# Stepwise changes to a minibinder against a Pseudonocardia nuclear transport factor 2 family protein

Target, a nuclear transport factor 2 family protein from Pseudonocardia: MTDEPIRTFLDALHSGDPERMQAVLADDVVLNSPILDDPIIGSGPATAVLGLLSSIIDDLTFGEVLTGEVHVAVHLTGTVDAHPIEAVDHLEFDPAGRVRTMTVLARPLAAVVALQNRLAPTLGAPALALVPEGAGGAGASA

Starting binder: SREEVSAFAKFLEKVRSGGFSSEEQMELLSEKLEKLRAQRAEVKEELKKNGGSSDLKKRINALWAMIFVIEEWLERLEAEEAAQ

The predicted pose of the binder on its target:
Amino acid sequence: MTDEPIRTFLDALHSGDPERMQAVLADDVVLNSPILDDPIIGSGPATAVLGLLSSIIDDLTFGEVLTGEVHVAVHLTGTVDAHPIEAVDHLEFDPAGRVRTMTVLARPLAAVVALQNRLAPTLGAPALALVPEGAGGAGASA
Amino acid sequence: SREEVSAFAKFLEKVRSGGFSSEEQMELLSEKLEKLRAQRAEVKEELKKNGGSSDLKKRINALWAMIFVIEEWLERLEAEEAAQ
């Protein structure tokens, strides 16, 4: 893997342009959320979710990029409803240099929950099936 | 902005739970879609002029997501109507 796909993705990410973001995603990209088991599949839905995330997260800041033989990890920080959030985008590129898989890993739990509570009502669609509180097997919810 | 995203979520909840028929839902969603597309066009033009402030970038991304959500909902409603 050359550096060009990584730079193209990072430029798209920094641009804040959803058309550029969609262009760097494979048509059948798989986006794994930090919360839900079911992935988001397809460059259209993935771009919509990533765009909404970027509109909700304040001071989204791009940090260190770690490059392995197959994967790239991008460190990000920001704020959701006054909660600091820290995330890593773990990426795999296809032979054409587009993102084929993106797994978002995020912390701490309070910030991830705040993000979840923003996404579910805002999207208005079940592309992300968010289940607040009580995800632990006891079945209680607030 | 977060305010625009929050207002959109409230609009969607109103359409979902307001007791509207499928036809009324399609009409409300189509009206909102036209407004959002016009707003997206305006923001795209402003981005060309101003080089892309953080606020404009957030706004275009929110509009892109909002439009996608409505288009998907309309497609489902249209598919359901055609299957009748």

All structures and binding outcomes below were predicted by computation, and none was measured.

## Step 1: arginine 2 to lysine, arginine 16 to lysine, alanine 62 to glycine

In the binder's first helix, Arg2 formed a salt bridge with target Asp58 near the like-charged target Arg118, while Arg16 had no stable contact. Ala62, in the third helix, grazed target Gly51 and Ser55. Following these changes, the complex showed impaired predicted binding, and the starting design remained the parent.

Lys2 kept the bridge, Lys16 stayed unengaged, and the Gly62 backbone hydrogen-bonded to target Ser55. Glycine may have destabilized the helix, but its effect was not isolated.

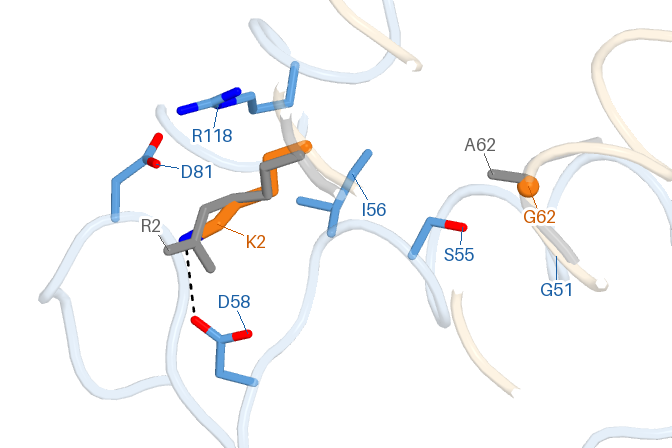
Arginine 2 to lysine and alanine 62 to glycine near target Ser55, Asp58 and Arg118, with old side chains gray, new ones orange and target residues blue. These views use one predicted model apiece and draw its polar contacts as dashes; only those that persist from model to model count as bonds in the text.

## Step 2: valine 5 to glycine, leucine 12 to histidine, asparagine 61 to tyrosine

Binder Val5 packed against target Leu52, and Leu12 brushed Pro121 and Thr122. Binder Asn61, in the third helix, hydrogen-bonded to the target's Gly16 backbone and lay against Gly51. These changes probably left the binder holding the target less tightly, according to the prediction, and were dropped.

Tyr61 reached the backbone of target Ala12 and Leu13, but Gly5 and His12 made little contact. Losing two hydrophobic side chains may have outweighed the tyrosine's gains.

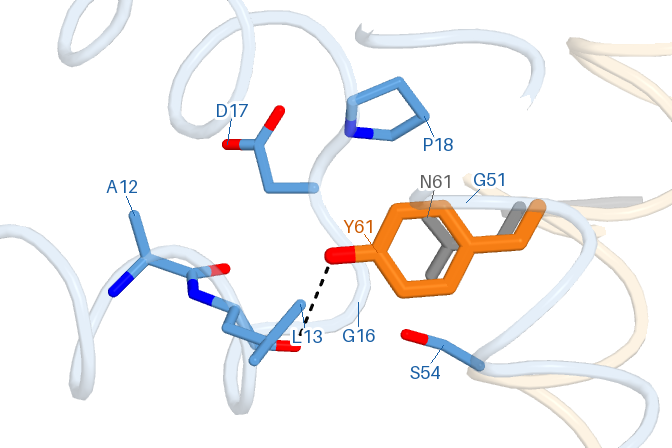
Asparagine 61 to tyrosine near target Ala12, Leu13, Gly16 and Gly51.

## Step 3: valine 5 to methionine, lysine 44 to glutamate, lysine 57 to arginine

Binder Val5 touched target Leu52, second-helix Lys44 paired with target Glu19, and third-helix Lys57 rested on target Ser15. Predicted binding after these changes was much weaker, and the parent stayed.

Met5 shifted to target Ile56, Arg57 made only glancing contacts, and Glu44 made no lasting ones. Placing a negative charge near target Glu19 was a plausible cause.

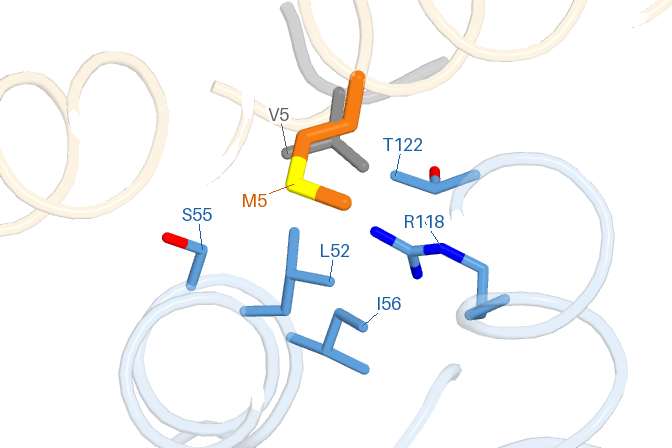
Valine 5 to methionine near target Leu52 and Ile56.

## Step 4: lysine 44 to arginine

Binder Lys44 formed a salt bridge with target Glu19. Following this single change, the modelled complex showed impaired binding, so lysine was retained.

Arg44 formed the same bridge, and the contacts did not explain the loss. Positive charge alone was evidently insufficient here.

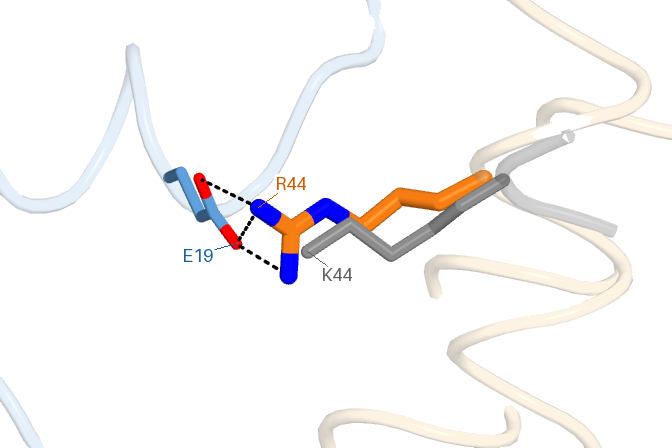
Lysine 44 to arginine beside target Glu19.

## Step 5: arginine 2 to histidine, asparagine 61 to histidine

Binder Arg2 paired with target Asp58, and Asn61 bonded to the target's Gly16 backbone. The two histidines were predicted to leave the binder far more loosely attached, and neither was kept.

His61 preserved the backbone bond, and His2 hydrogen-bonded to target Arg118. However, the mostly neutral His2 no longer paired with Asp58, and binder Lys58 lost its bond to the target's Ile57 backbone. Both losses may have contributed.

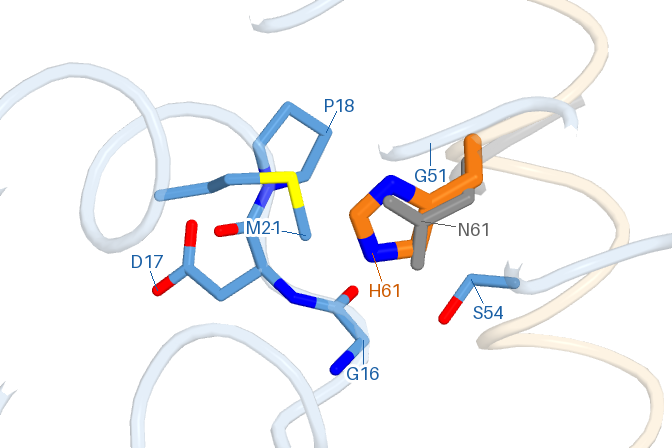
Asparagine 61 to histidine near target Gly16, Pro18 and Gly51.

## Step 6: lysine 44 to phenylalanine, lysine 57 to tyrosine

Binder Lys44 and Lys57 contacted target Glu19 and Ser15, respectively. Computed binding after these changes was much weaker, and the parent stood.

The variant could not be placed reliably on the target, so its contacts were unknown. Aromatic rings may have suited these polar partners poorly.

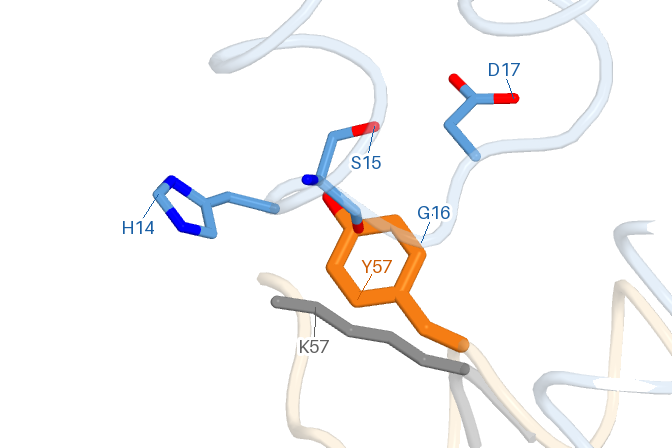
Lysine 57 to tyrosine near target Ser15 and Gly16, with the variant overlaid on the parent's pose.

## Step 7: tryptophan 64 to phenylalanine

Trp64, in the binder's third helix, packed against target Pro18 and Glu19. Following the change, the complex showed improved predicted binding, and this design became the parent.

Phe64 kept Pro18 and exchanged Glu19 for target Thr47 and Ala48. The smaller, wholly nonpolar ring probably fitted better between these two target helices.

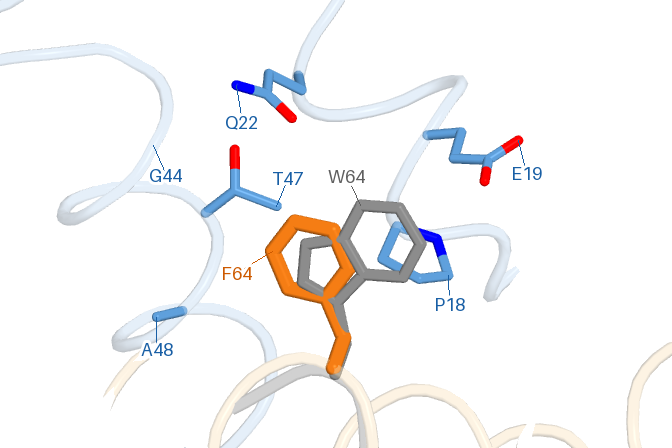
Tryptophan 64 to phenylalanine among target Pro18, Glu19, Thr47 and Ala48.

## Step 8: arginine 2 to lysine, serine 6 to alanine, phenylalanine 68 to histidine

Binder Arg2 engaged target Asp58 and the Ile56 backbone, and Ser6 had no regular partner. Phe68, in the third helix, covered target Gly44, Pro45 and Ala48. The changes were predicted to leave the binder holding about as tightly, and were not adopted.

Lys2 kept the salt bridge, Ala6 stayed unengaged, and His68 covered the same three residues. The interface appeared to accept either ring at position 68.

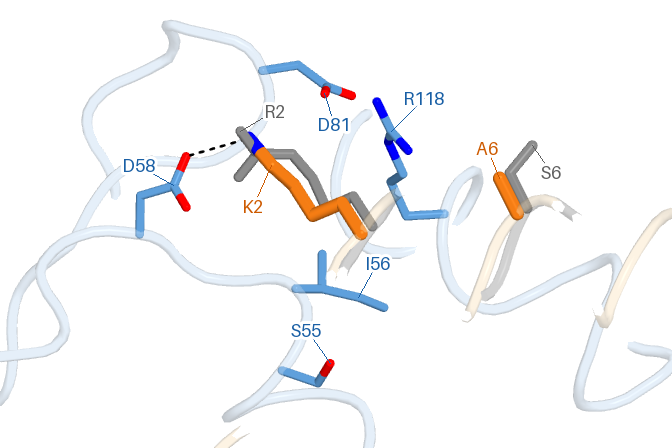
Arginine 2 to lysine and serine 6 to alanine near target Ile56, Asp58 and Arg118.

## Step 9: arginine 2 to lysine, arginine 40 to tyrosine

Binder Arg2 again engaged target Ile56 and Asp58, whereas second-helix Arg40 had no persistent contact. Predicted binding after these changes was stronger, and both were carried forward.

Lys2 retained the bridge and packed against Ile56. Tyr40 lay on target Pro18 and hydrogen-bonded to Glu19, a pairing suited to its ring and hydroxyl. Tyrosine was the likelier contributor, since Lys2 had appeared in steps 1 and 8 without a gain, but neither change was tested alone.

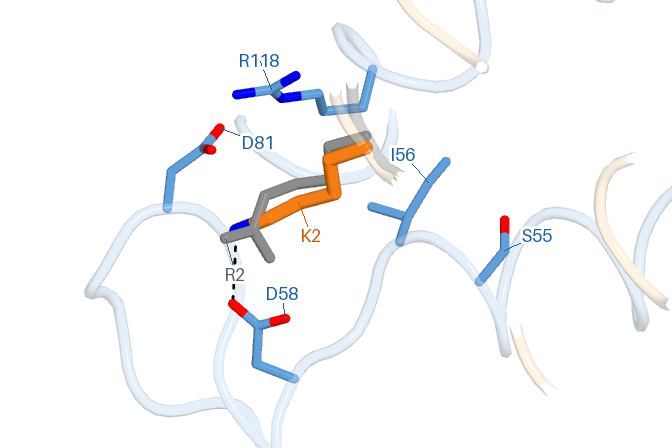
Arginine 2 to lysine near target Ile56, Asp58 and Arg118.

## Step 10: lysine 2 to isoleucine, asparagine 61 to threonine, alanine 62 to tyrosine

Binder Lys2 paired with target Asp58, Asn61 bonded to the Gly16 backbone, and Ala62 skimmed Gly51 and Ser55. Following these changes, the modelled complex showed severely impaired binding, and the parent was retained.

Ile2 lost contact, Thr61 bonded to target Ser55 instead of Gly16, and Tyr62 packed against target Leu52 and Ser55. Binder Val5 and Leu12 lost their packing on Leu52 and Thr122, suggesting that the bulky tyrosine or the missing salt bridge had shifted the first helix.

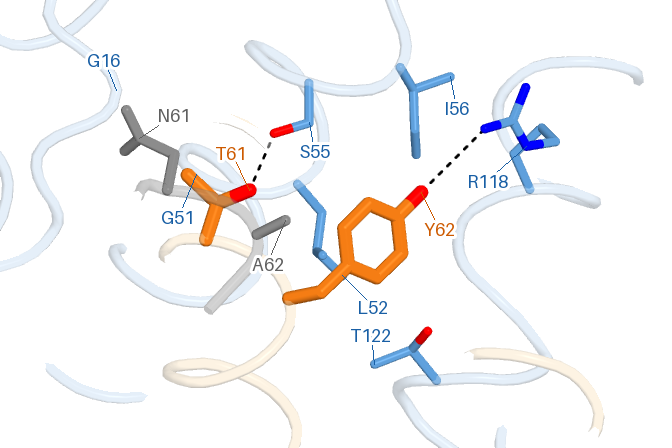
Asparagine 61 to threonine and alanine 62 to tyrosine near target Gly16, Leu52 and Ser55.

## Step 11: asparagine 61 to lysine

Binder Asn61 bonded to the target's Gly16 backbone and packed against Pro18 and Gly51. Lysine probably left the binder less tightly bound in the prediction, and was not kept.

Lys61 touched target Gly16, Gly51 and Ser54 but made no hydrogen bond. In this parent, the short amide seemed better placed to reach the backbone.

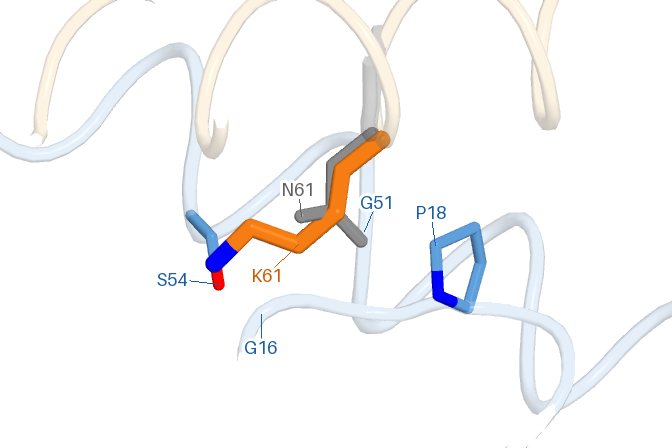
Asparagine 61 to lysine near target Gly16, Gly51 and Ser54.

## Step 12: lysine 57 to methionine, asparagine 61 to serine, phenylalanine 64 to tryptophan

Binder Lys57 and Asn61 bonded to the backbones of target His14 and Gly16, respectively, and Phe64 touched Pro18, Thr47 and Ala48. Computed binding after these changes was weaker, leaving the parent in place.

Ser61 kept its bond and Trp64 spread more widely, but Met57 lost the His14 bond. Binder Tyr40 and Lys58 also lost their polar links to target Glu19, Ile57 and Asp58. In line with step 7, the larger ring may have fitted less well.

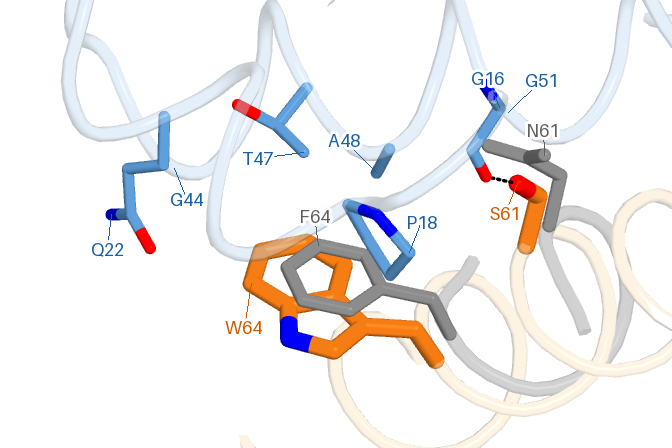
Phenylalanine 64 to tryptophan and asparagine 61 to serine near target Gly16, Pro18 and Ala48.

## Step 13: asparagine 61 to lysine, leucine 74 to isoleucine

Binder Asn61 bonded to target Gly16, while third-helix Leu74 had no stable target contact. Following these changes, the complex showed impaired predicted binding, and both were discarded.

Ile74 remained unengaged, Lys61 again lacked the backbone bond, and binder Lys58 lost its contacts with target Ser55, Ile57 and Asp58. Step 11 suggested that Lys61 could account for the decline.

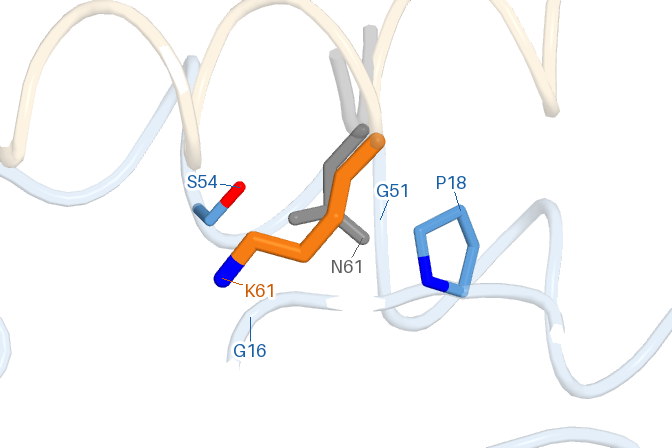
Asparagine 61 to lysine near target Gly16, Pro18, Gly51 and Ser54.

## Step 14: serine 1 to phenylalanine

Ser1, at the binder's N terminus, grazed target Ser55. The change was predicted to leave the binder far less tightly bound, and serine stayed.

Phe1 found no lasting partner. Binder Lys2 lost its bridge to target Asp58, Val5 left Leu52, and Leu12 left Thr122. The large ring apparently displaced the first helix.

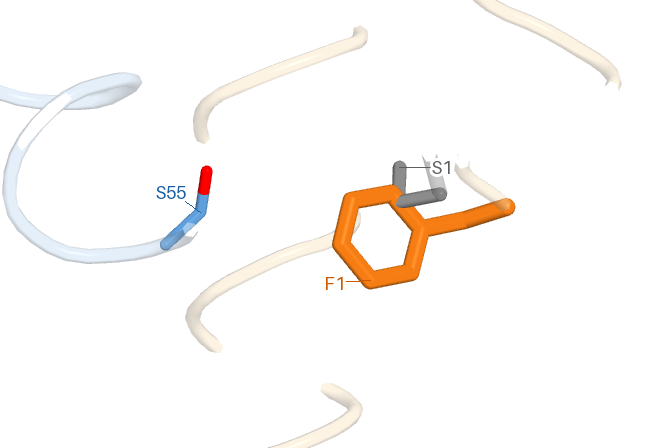
Serine 1 to phenylalanine near target Ser55, with the parent overlaid on the new pose.

## Step 15: lysine 58 to asparagine, alanine 62 to glutamine

Binder Lys58, in the third helix, packed against target Ser55, bonded to the Ile57 backbone and paired with Asp58. Ala62 lightly touched target Gly51 and Ser55. Modelled binding after these changes was weaker, and the parent was kept.

Asn58 retained only Ser55, Gln62 added little, and binder Lys2 also lost its bridge. Leaving target Asp58 without either lysine partner was a likely cost.

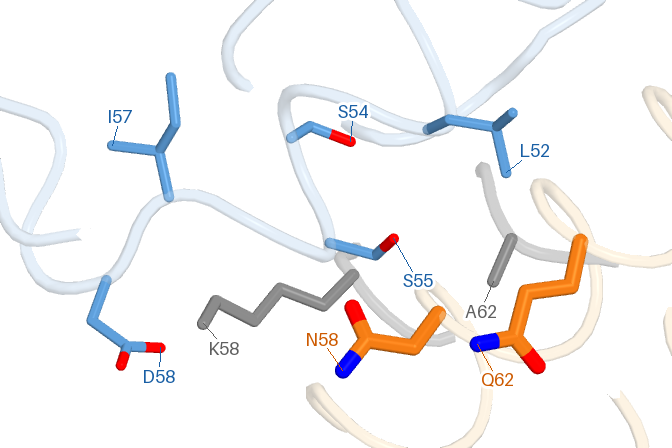
Lysine 58 to asparagine and alanine 62 to glutamine near target Ser55, Ile57 and Asp58.

## Step 16: isoleucine 60 to valine, alanine 65 to glycine, phenylalanine 68 to histidine

Along the binder's third helix, Ile60 touched target Pro18, Ala65 touched Ala48 and Leu52, and Phe68 covered Gly44, Pro45 and Ala48. Following these changes, the complex showed improved predicted binding and became the parent.

Val60 kept Pro18, Gly65 only brushed its partners, and His68 kept Pro45 and Ala48. Binder Val5 moved from target Leu52 to Ile56, and binder Glu13 reached Pro121. Smaller side chains may have let the helices settle differently, but no single change could be credited.

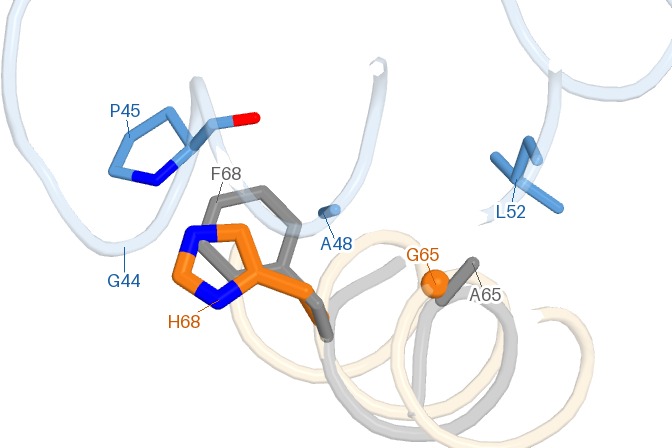
Phenylalanine 68 to histidine and alanine 65 to glycine near target Pro45, Ala48 and Leu52.

## Step 17: asparagine 61 to lysine

Binder Asn61 still bonded to target Gly16 and packed against Pro18 and Gly51. Lysine was predicted to leave the binder about as tightly bound, and the parent was retained.

Lys61 now hydrogen-bonded to target Ser54, which it had not done in steps 11 and 13. That bond may have offset the lost one to Gly16.

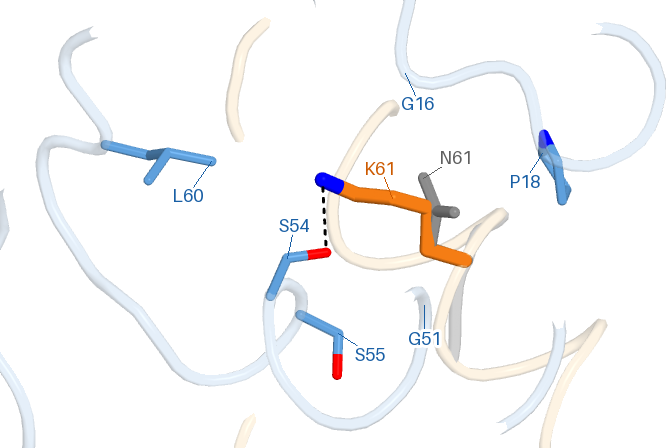
Asparagine 61 to lysine near target Gly16, Gly51, Ser54 and Ser55.

## The final design and the target's preferences

The best design came from step 16 and carried Lys2, Tyr40, Val60, Phe64, Gly65 and His68. Its interface was modelled with confidence, and its predicted binding was far stronger than that of the starting design.

Final binder: SKEEVSAFAKFLEKVRSGGFSSEEQMELLSEKLEKLRAQYAEVKEELKKNGGSSDLKKRVNALFGMIHVIEEWLERLEAEEAAQ

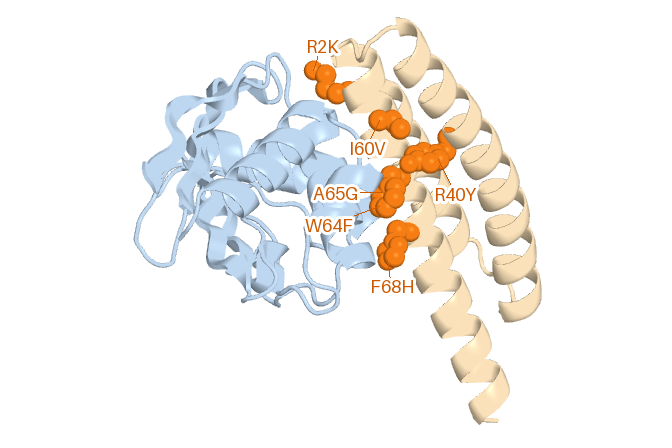
The final complex, with the target pale blue, the binder pale orange and side chains differing from the start as orange spheres.

The predictions favored a nonpolar ring at binder position 64, phenylalanine rather than tryptophan, against target Pro18, Thr47 and Ala48. The best design surrounded it with compact residues at 60 and 65, a ring at 68 over target Pro45, and Tyr40 spanning target Pro18 and Glu19. Binder Val5, Phe8, Ala9 and Leu12 supplied hydrophobic packing against target Ile56, Pro121 and Thr122.

For polar contacts, the predictions favored lysines at binder positions 2 and 58 facing target Asp58, and lysine rather than arginine at 44 facing Asp17 and Glu19. Binder Lys57 and Asn61 bonded to the target backbone at His14 and Gly16, and no replacement at 61 improved on asparagine.

The predictions disfavored bulk at binder position 1 and, on the evidence of combined changes, large residues at 62, loss of hydrophobic side chains at 5 and 12, and removal of positive charge at 2, 44, 57 or 58.